The target is a SUF system NifU family Fe-S cluster assembly protein from Microbacteriaceae.

Target sequence: MSRQDLRNLYQDVLVDHSHERHGYGLLEDPTAESHGINRSCGDEITLHIRAGDGVIESVGWTGHGCAISQASASMLSDIVAGLTRDECTRCLDRFRSMLQSRGKDDGDEELLGDAVALSGVSLYPPRINCAMLAWTALEDGLTRIDA

Starting minibinder sequence: SLRAGGVEIDAEYEDDDTVRVRVTVRLDLADDAYNEVFYNFLDVRDPDGRALPVDVDREIDGDRLTMTFTFDIPARDATEDYLRQLFAQVAAIQ

No experimental measurements stand behind these structures or binding outcomes; all of them are predictions.

Is a design carrying N35L and Y39E predicted to improve on the starting binder? No, it is a large step backward. Both positions lie on the binder's first helix, where N35 hydrogen-bonds to the target's Q11 and Y39 rests against the target's G120, V121 and Y124. With the mutations, the model cannot place the binder on the target with any certainty. Leucine cannot make asparagine's hydrogen bond, and glutamate puts a charge where an aromatic ring covered a largely nonpolar patch. Either could be responsible, since they change together. The starting design remains the current lead.

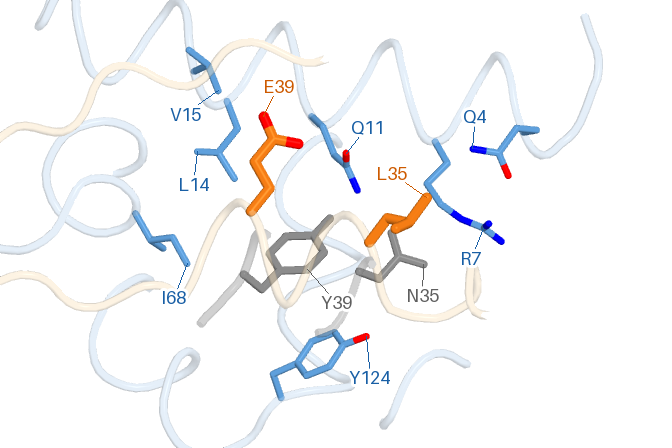
N35L and Y39E are laid onto the earlier design's pose near the target's Q4, R7, Q11, L14, V15, I68 and Y124, with old side chains gray, new ones orange and target residues blue. Each close-up shows one of several predicted models, with close polar atoms joined by dashes; the text counts only contacts that most of the models share.

Is G49F likely to hurt the interaction with the target? Yes, it is predicted to. G49, in a binder loop, only grazes the target's C41, and phenylalanine finds no lasting partner there. The whole binder shifts: its D32, N35 and F38 pick up contacts, but its L42 loses the target's L14 and I68 and a backbone hydrogen bond to A67. The loop may need glycine's small size or flexibility to let the binder sit in its original position.

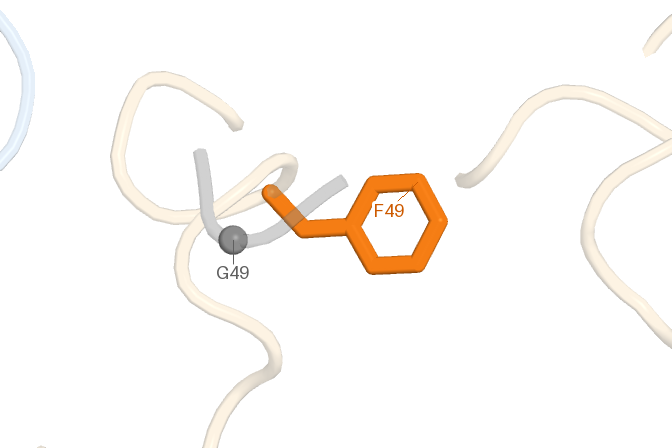
G49F is shown with the old binder laid onto the new pose, and no target residue is near enough to be drawn.

True or false: N35E with E36G makes the predicted binding weaker. False; it hardly shifts. On the first helix, position 35 trades its hydrogen bond to the target's Q11 for contact with the target's Y124. E36 lay against that tyrosine, and the glycine replacing it hydrogen-bonds to it through the backbone. The binder's Y39 also reaches the target's R127. Gains and losses may simply balance, and neither mutation is kept.

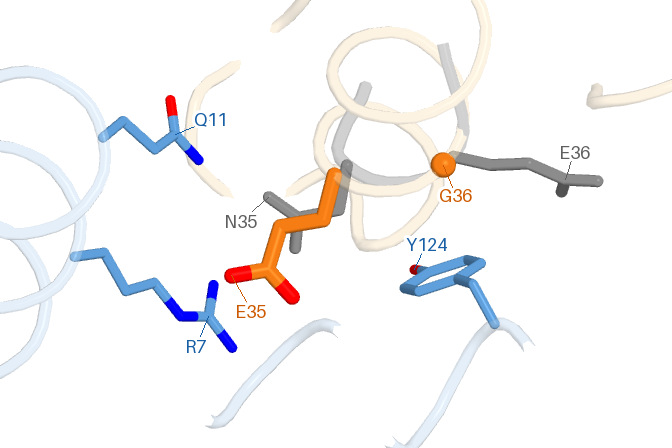
N35E and E36G appear with the target's R7, Q11 and Y124.

Would the L2Y design be expected to bind less well than the current lead? No, about as well. Position 2 is on the binder's first strand, and neither leucine nor tyrosine makes lasting contact with the target. The larger ring has nothing evident to offer the interface, and L2 stays.

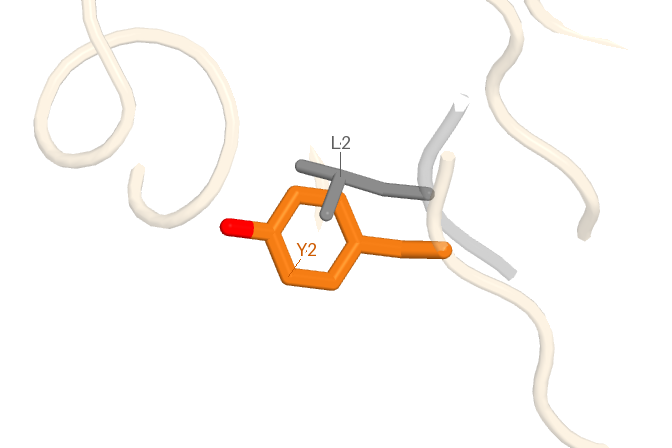
L2Y is shown with no target residue within drawing range.

Is the combination of N35E and Y39F predicted to be an improvement on the current lead? No, the two are roughly equal. Binder residue 35 gives up the target's Q11, forms a salt bridge with R7, and both touches and hydrogen-bonds to Y124. F39 covers the target's G120, V121 and Y124 just as tyrosine does. This suggests that the ring matters more than the hydroxyl at position 39, and that the earlier glutamate may have been a poor substitute for it. The lead is unchanged.

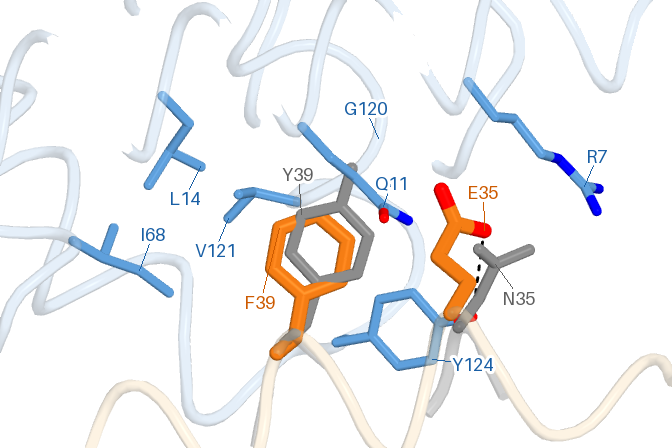
Y39F and N35E are drawn among the target's R7, Q11, L14, I68, G120, V121 and Y124.

Is N40A likely to harm the interaction? No, the predicted binding stays about the same. N40, on the first helix, only brushes the target's Y124 and R127, and the shorter alanine has no regular contact at all. The amide apparently contributes little in this design, and the mutation is set aside.

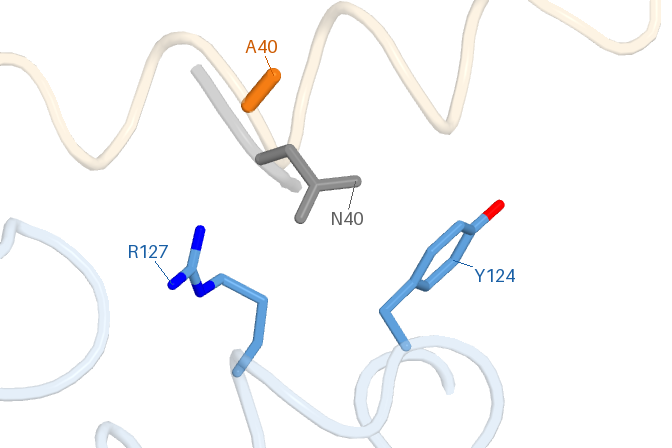
N40A is shown beside the target's Y124 and R127.

True or false: L42S weakens the modelled binding. True, it becomes weaker. L42, late in the first helix, nestles among the target's L14, A67 and I68. Serine keeps the backbone hydrogen bond to A67 and still touches I68, but no longer lies against L14 or A67. The binder's F38 and Y39 pick up L14 and I68, and its V56 backbone bonds to the target's H19, without making up the difference. A small polar side chain probably leaves this hydrophobic hollow underfilled.

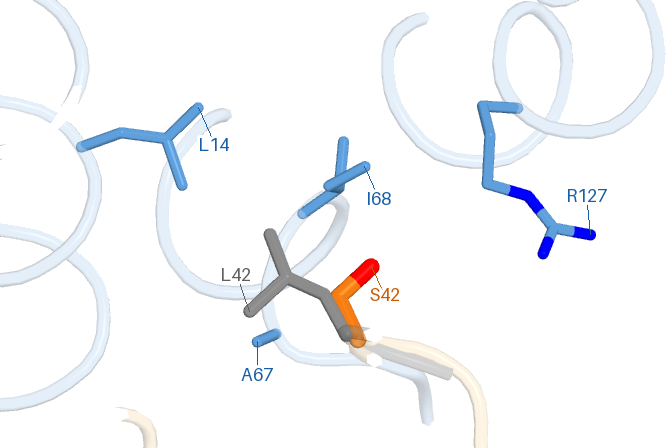
L42S appears with the target's L14, A67, I68 and R127.

Would the N40E design bind less well than the current lead in the model? No, about as well. A glutamate on this helix might pair with the target's positively charged R127, but E40 only skims it and loses asparagine's faint contact with the target's Y124. As with alanine, the position seems tolerant, and N40 is retained.

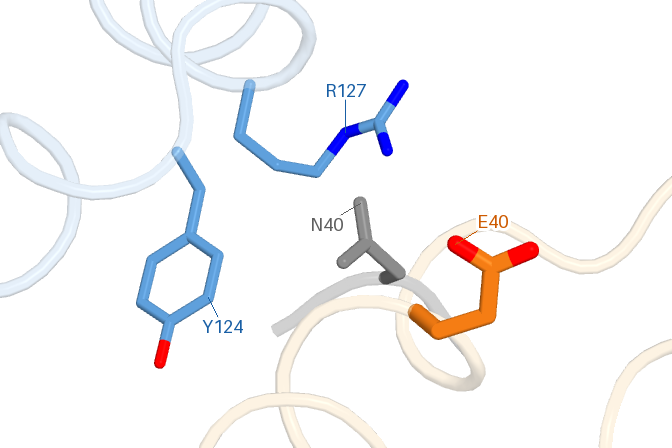
N40E is drawn near the target's Y124 and R127.

Is F71Y predicted to improve on the current lead? Yes, and by a large margin. Position 71 is on the binder's fifth strand, and neither ring has lasting contact with the target. The changes occur elsewhere: the binder's N35, F38 and Y39 gain contact with the target's Y124, L14 and I68, respectively. Meanwhile, the binder's L42 loses its backbone bond to the target's A67, and its A51 leaves the target's G65. Similar gains appeared in designs that fared worse, so the contacts do not explain this result. The added hydroxyl may influence how the binder's helix sits against its own sheet. The F71Y design becomes the current lead, and the next mutations are made on it.

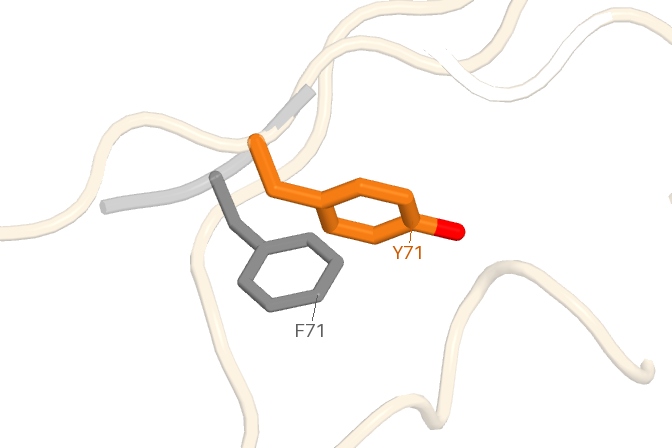
F71Y is shown with no target residue close enough to include.

Is D32R likely to hurt the interaction with the target? No, it probably stays the same. This loop residue, just ahead of the first helix, only grazes the target's Y124 whichever charge it carries. The binder's R58 and I60 gain contacts with the target's Q11 and Q4, with no clear predicted benefit. Charge seems to matter little at this edge, and D32 stays.

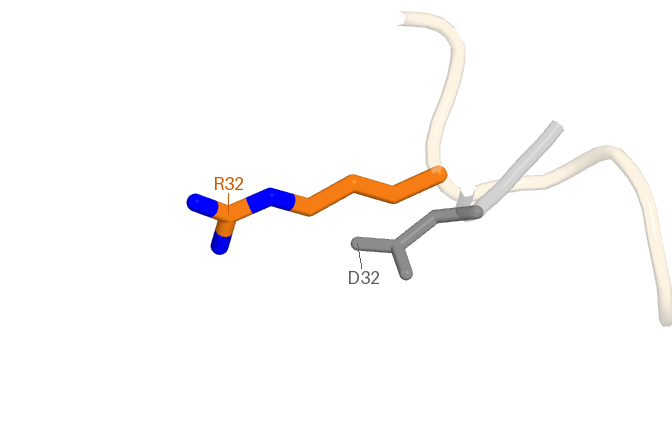
D32R is shown without target residues, as none lies near enough.

True or false: Y34W with A51E makes the predicted binding weaker. True, it does. In the current lead, Y34 on the first helix hydrogen-bonds to the target's Q4, N8 and Q11 and leans on R7 and Q11. Tryptophan keeps the surface contact but none of those bonds. In the binder's loop, position 51 moves from the target's C66 to H64 and G65, bonding to the G65 backbone. The binder's R50 loses the target's H64, and its R58 loses a bond to the target's N8 backbone, although its L42 regains the bond to A67. Losing tyrosine's hydroxyl beside such polar residues is a plausible cause, but the glutamate could equally contribute. Both mutations are dropped.

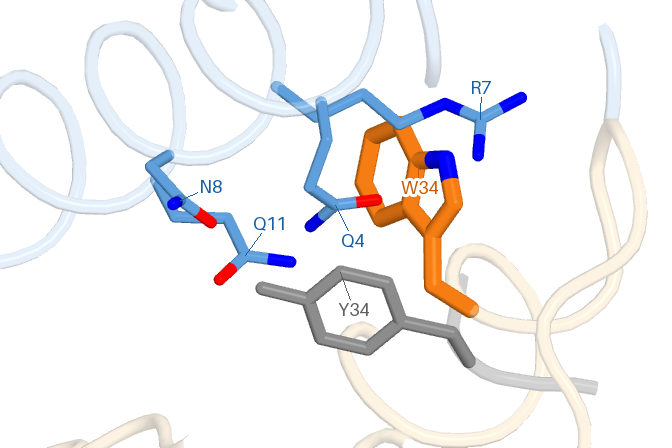
Y34W is drawn with the target's Q4, R7, N8 and Q11.

Would the M67V design be expected to bind less well than the current lead? Yes, less well. From the binder's fifth strand, M67 just reaches the target's Q11, whereas the shorter, branched valine falls out of contact. The binder's Y34 also loses its hydrogen bond to the target's N8, and its F38 loses the target's L14. A longer side chain may help both by reaching the target and by supporting the neighbouring binder helix.

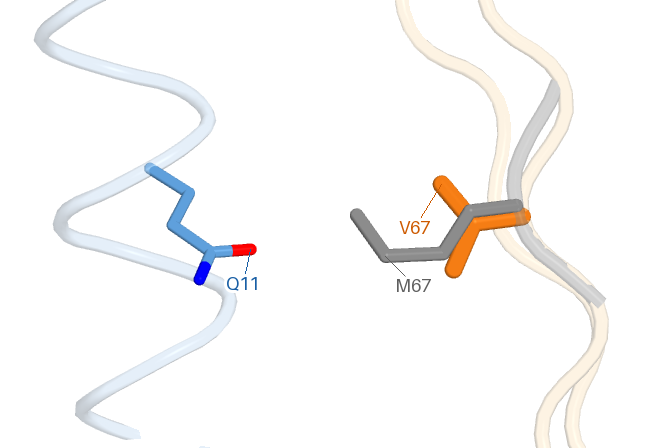
M67V is shown alongside the target's Q11.

Is D55Q predicted to be an improvement on the current lead? No, it is roughly equal. D55, on the binder's fourth strand, hydrogen-bonds to the target's H19, while the longer, neutral glutamine only brushes it. That side-chain bond therefore seems dispensable, though nothing is gained by removing it, and D55 is kept.

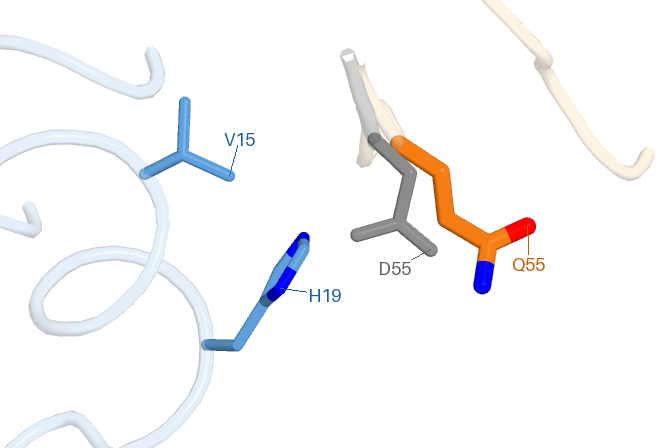
D55Q appears with the target's V15 and H19.

Is L42F likely to harm the interaction? Yes, the predicted binding is far worse. On the first helix, phenylalanine keeps leucine's contacts with the target's L14, A67 and I68 and extends to V15 and S18. The binder's R45 and A51 also gain the target's C66 and A67. However, the binder's D43, R50 and V56 no longer lie against the target's R127, H64 and V15, respectively. The ring is probably too bulky for the hollow and disturbs the fit around it. Together with the serine result, this points to a site that needs a hydrophobic side chain of about leucine's size.

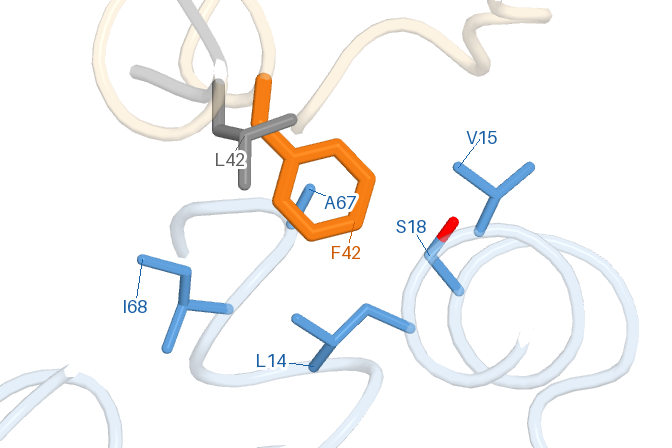
L42F is drawn among the target's L14, V15, S18, A67 and I68.

True or false: N35E with M67W weakens the modelled binding. False, it becomes stronger. On the first helix, E35 lies against the target's Y124, as N35 does in the current lead. On the fifth strand, W67 makes firm contact with the target's Q11, which methionine only grazed. The binder's L42 recovers its backbone bond to the target's A67, while its Y34 and R58 lose hydrogen bonds to the side chain or backbone of the target's N8. A benefit from greater reach at position 67 would fit valine's poorer showing, and earlier pairs containing N35E brought no gain. Still, neither mutation is tested alone, so the credit cannot be divided. Both are carried forward.

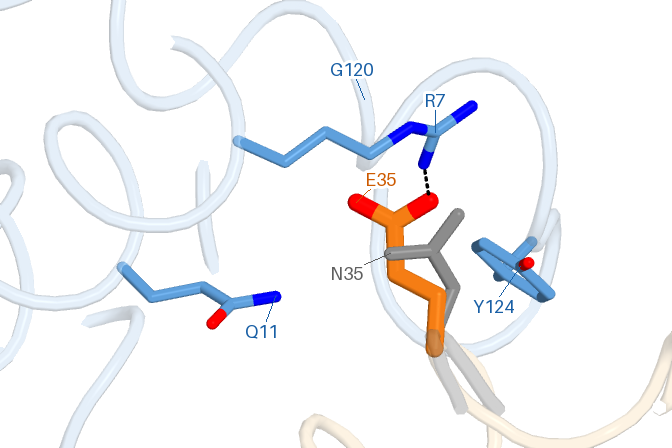
N35E is shown with the target's R7, Q11, G120 and Y124.

This design, carrying N35E, M67W and F71Y, is the best overall. It is predicted to bind far better than the starting binder, and its interface is modelled with confidence.

Final minibinder sequence: SLRAGGVEIDAEYEDDDTVRVRVTVRLDLADDAYEEVFYNFLDVRDPDGRALPVDVDREIDGDRLTWTFTYDIPARDATEDYLRQLFAQVAAIQ

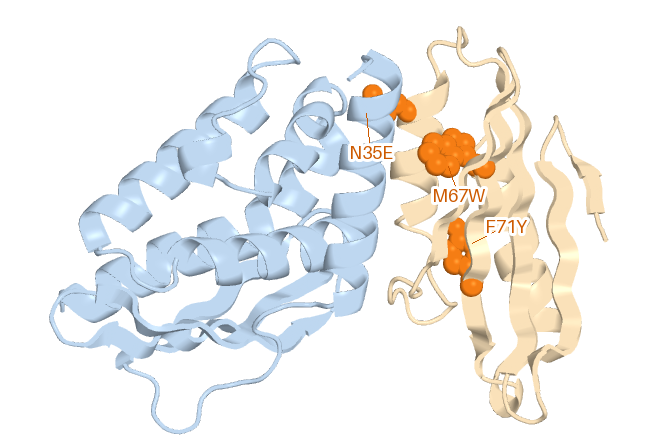
The whole final complex shows the target in pale blue and the binder in pale orange, with side chains that differ from the start as orange spheres.

The predictions favor a binder whose first helix lays nonpolar side chains across the target. Binder position 42 needs a medium-sized hydrophobic residue for the target's L14, A67 and I68. An aromatic ring at binder position 39 suits the target's G120, V121 and Y124, while the binder's F38 covers the target's Q11 and V15, and its Y34 offers a hydroxyl to the target's Q4. Around these, the binder's D43 pairs with the target's R127, its R45 with the target's D43, and its R58 with the target's D12, although no mutation tests these salt bridges.

On the fifth strand, the predictions favor tyrosine at binder position 71, apparently for indirect reasons, and a large side chain at 67 that reaches the target's Q11, with tryptophan doing well alongside E35. Binder positions 2, 32, 40 and 55 tolerate the substitutions tried. The predictions argue against serine or phenylalanine at 42, a bulky replacement for G49, valine at 67, and the pairs N35L with Y39E and Y34W with A51E.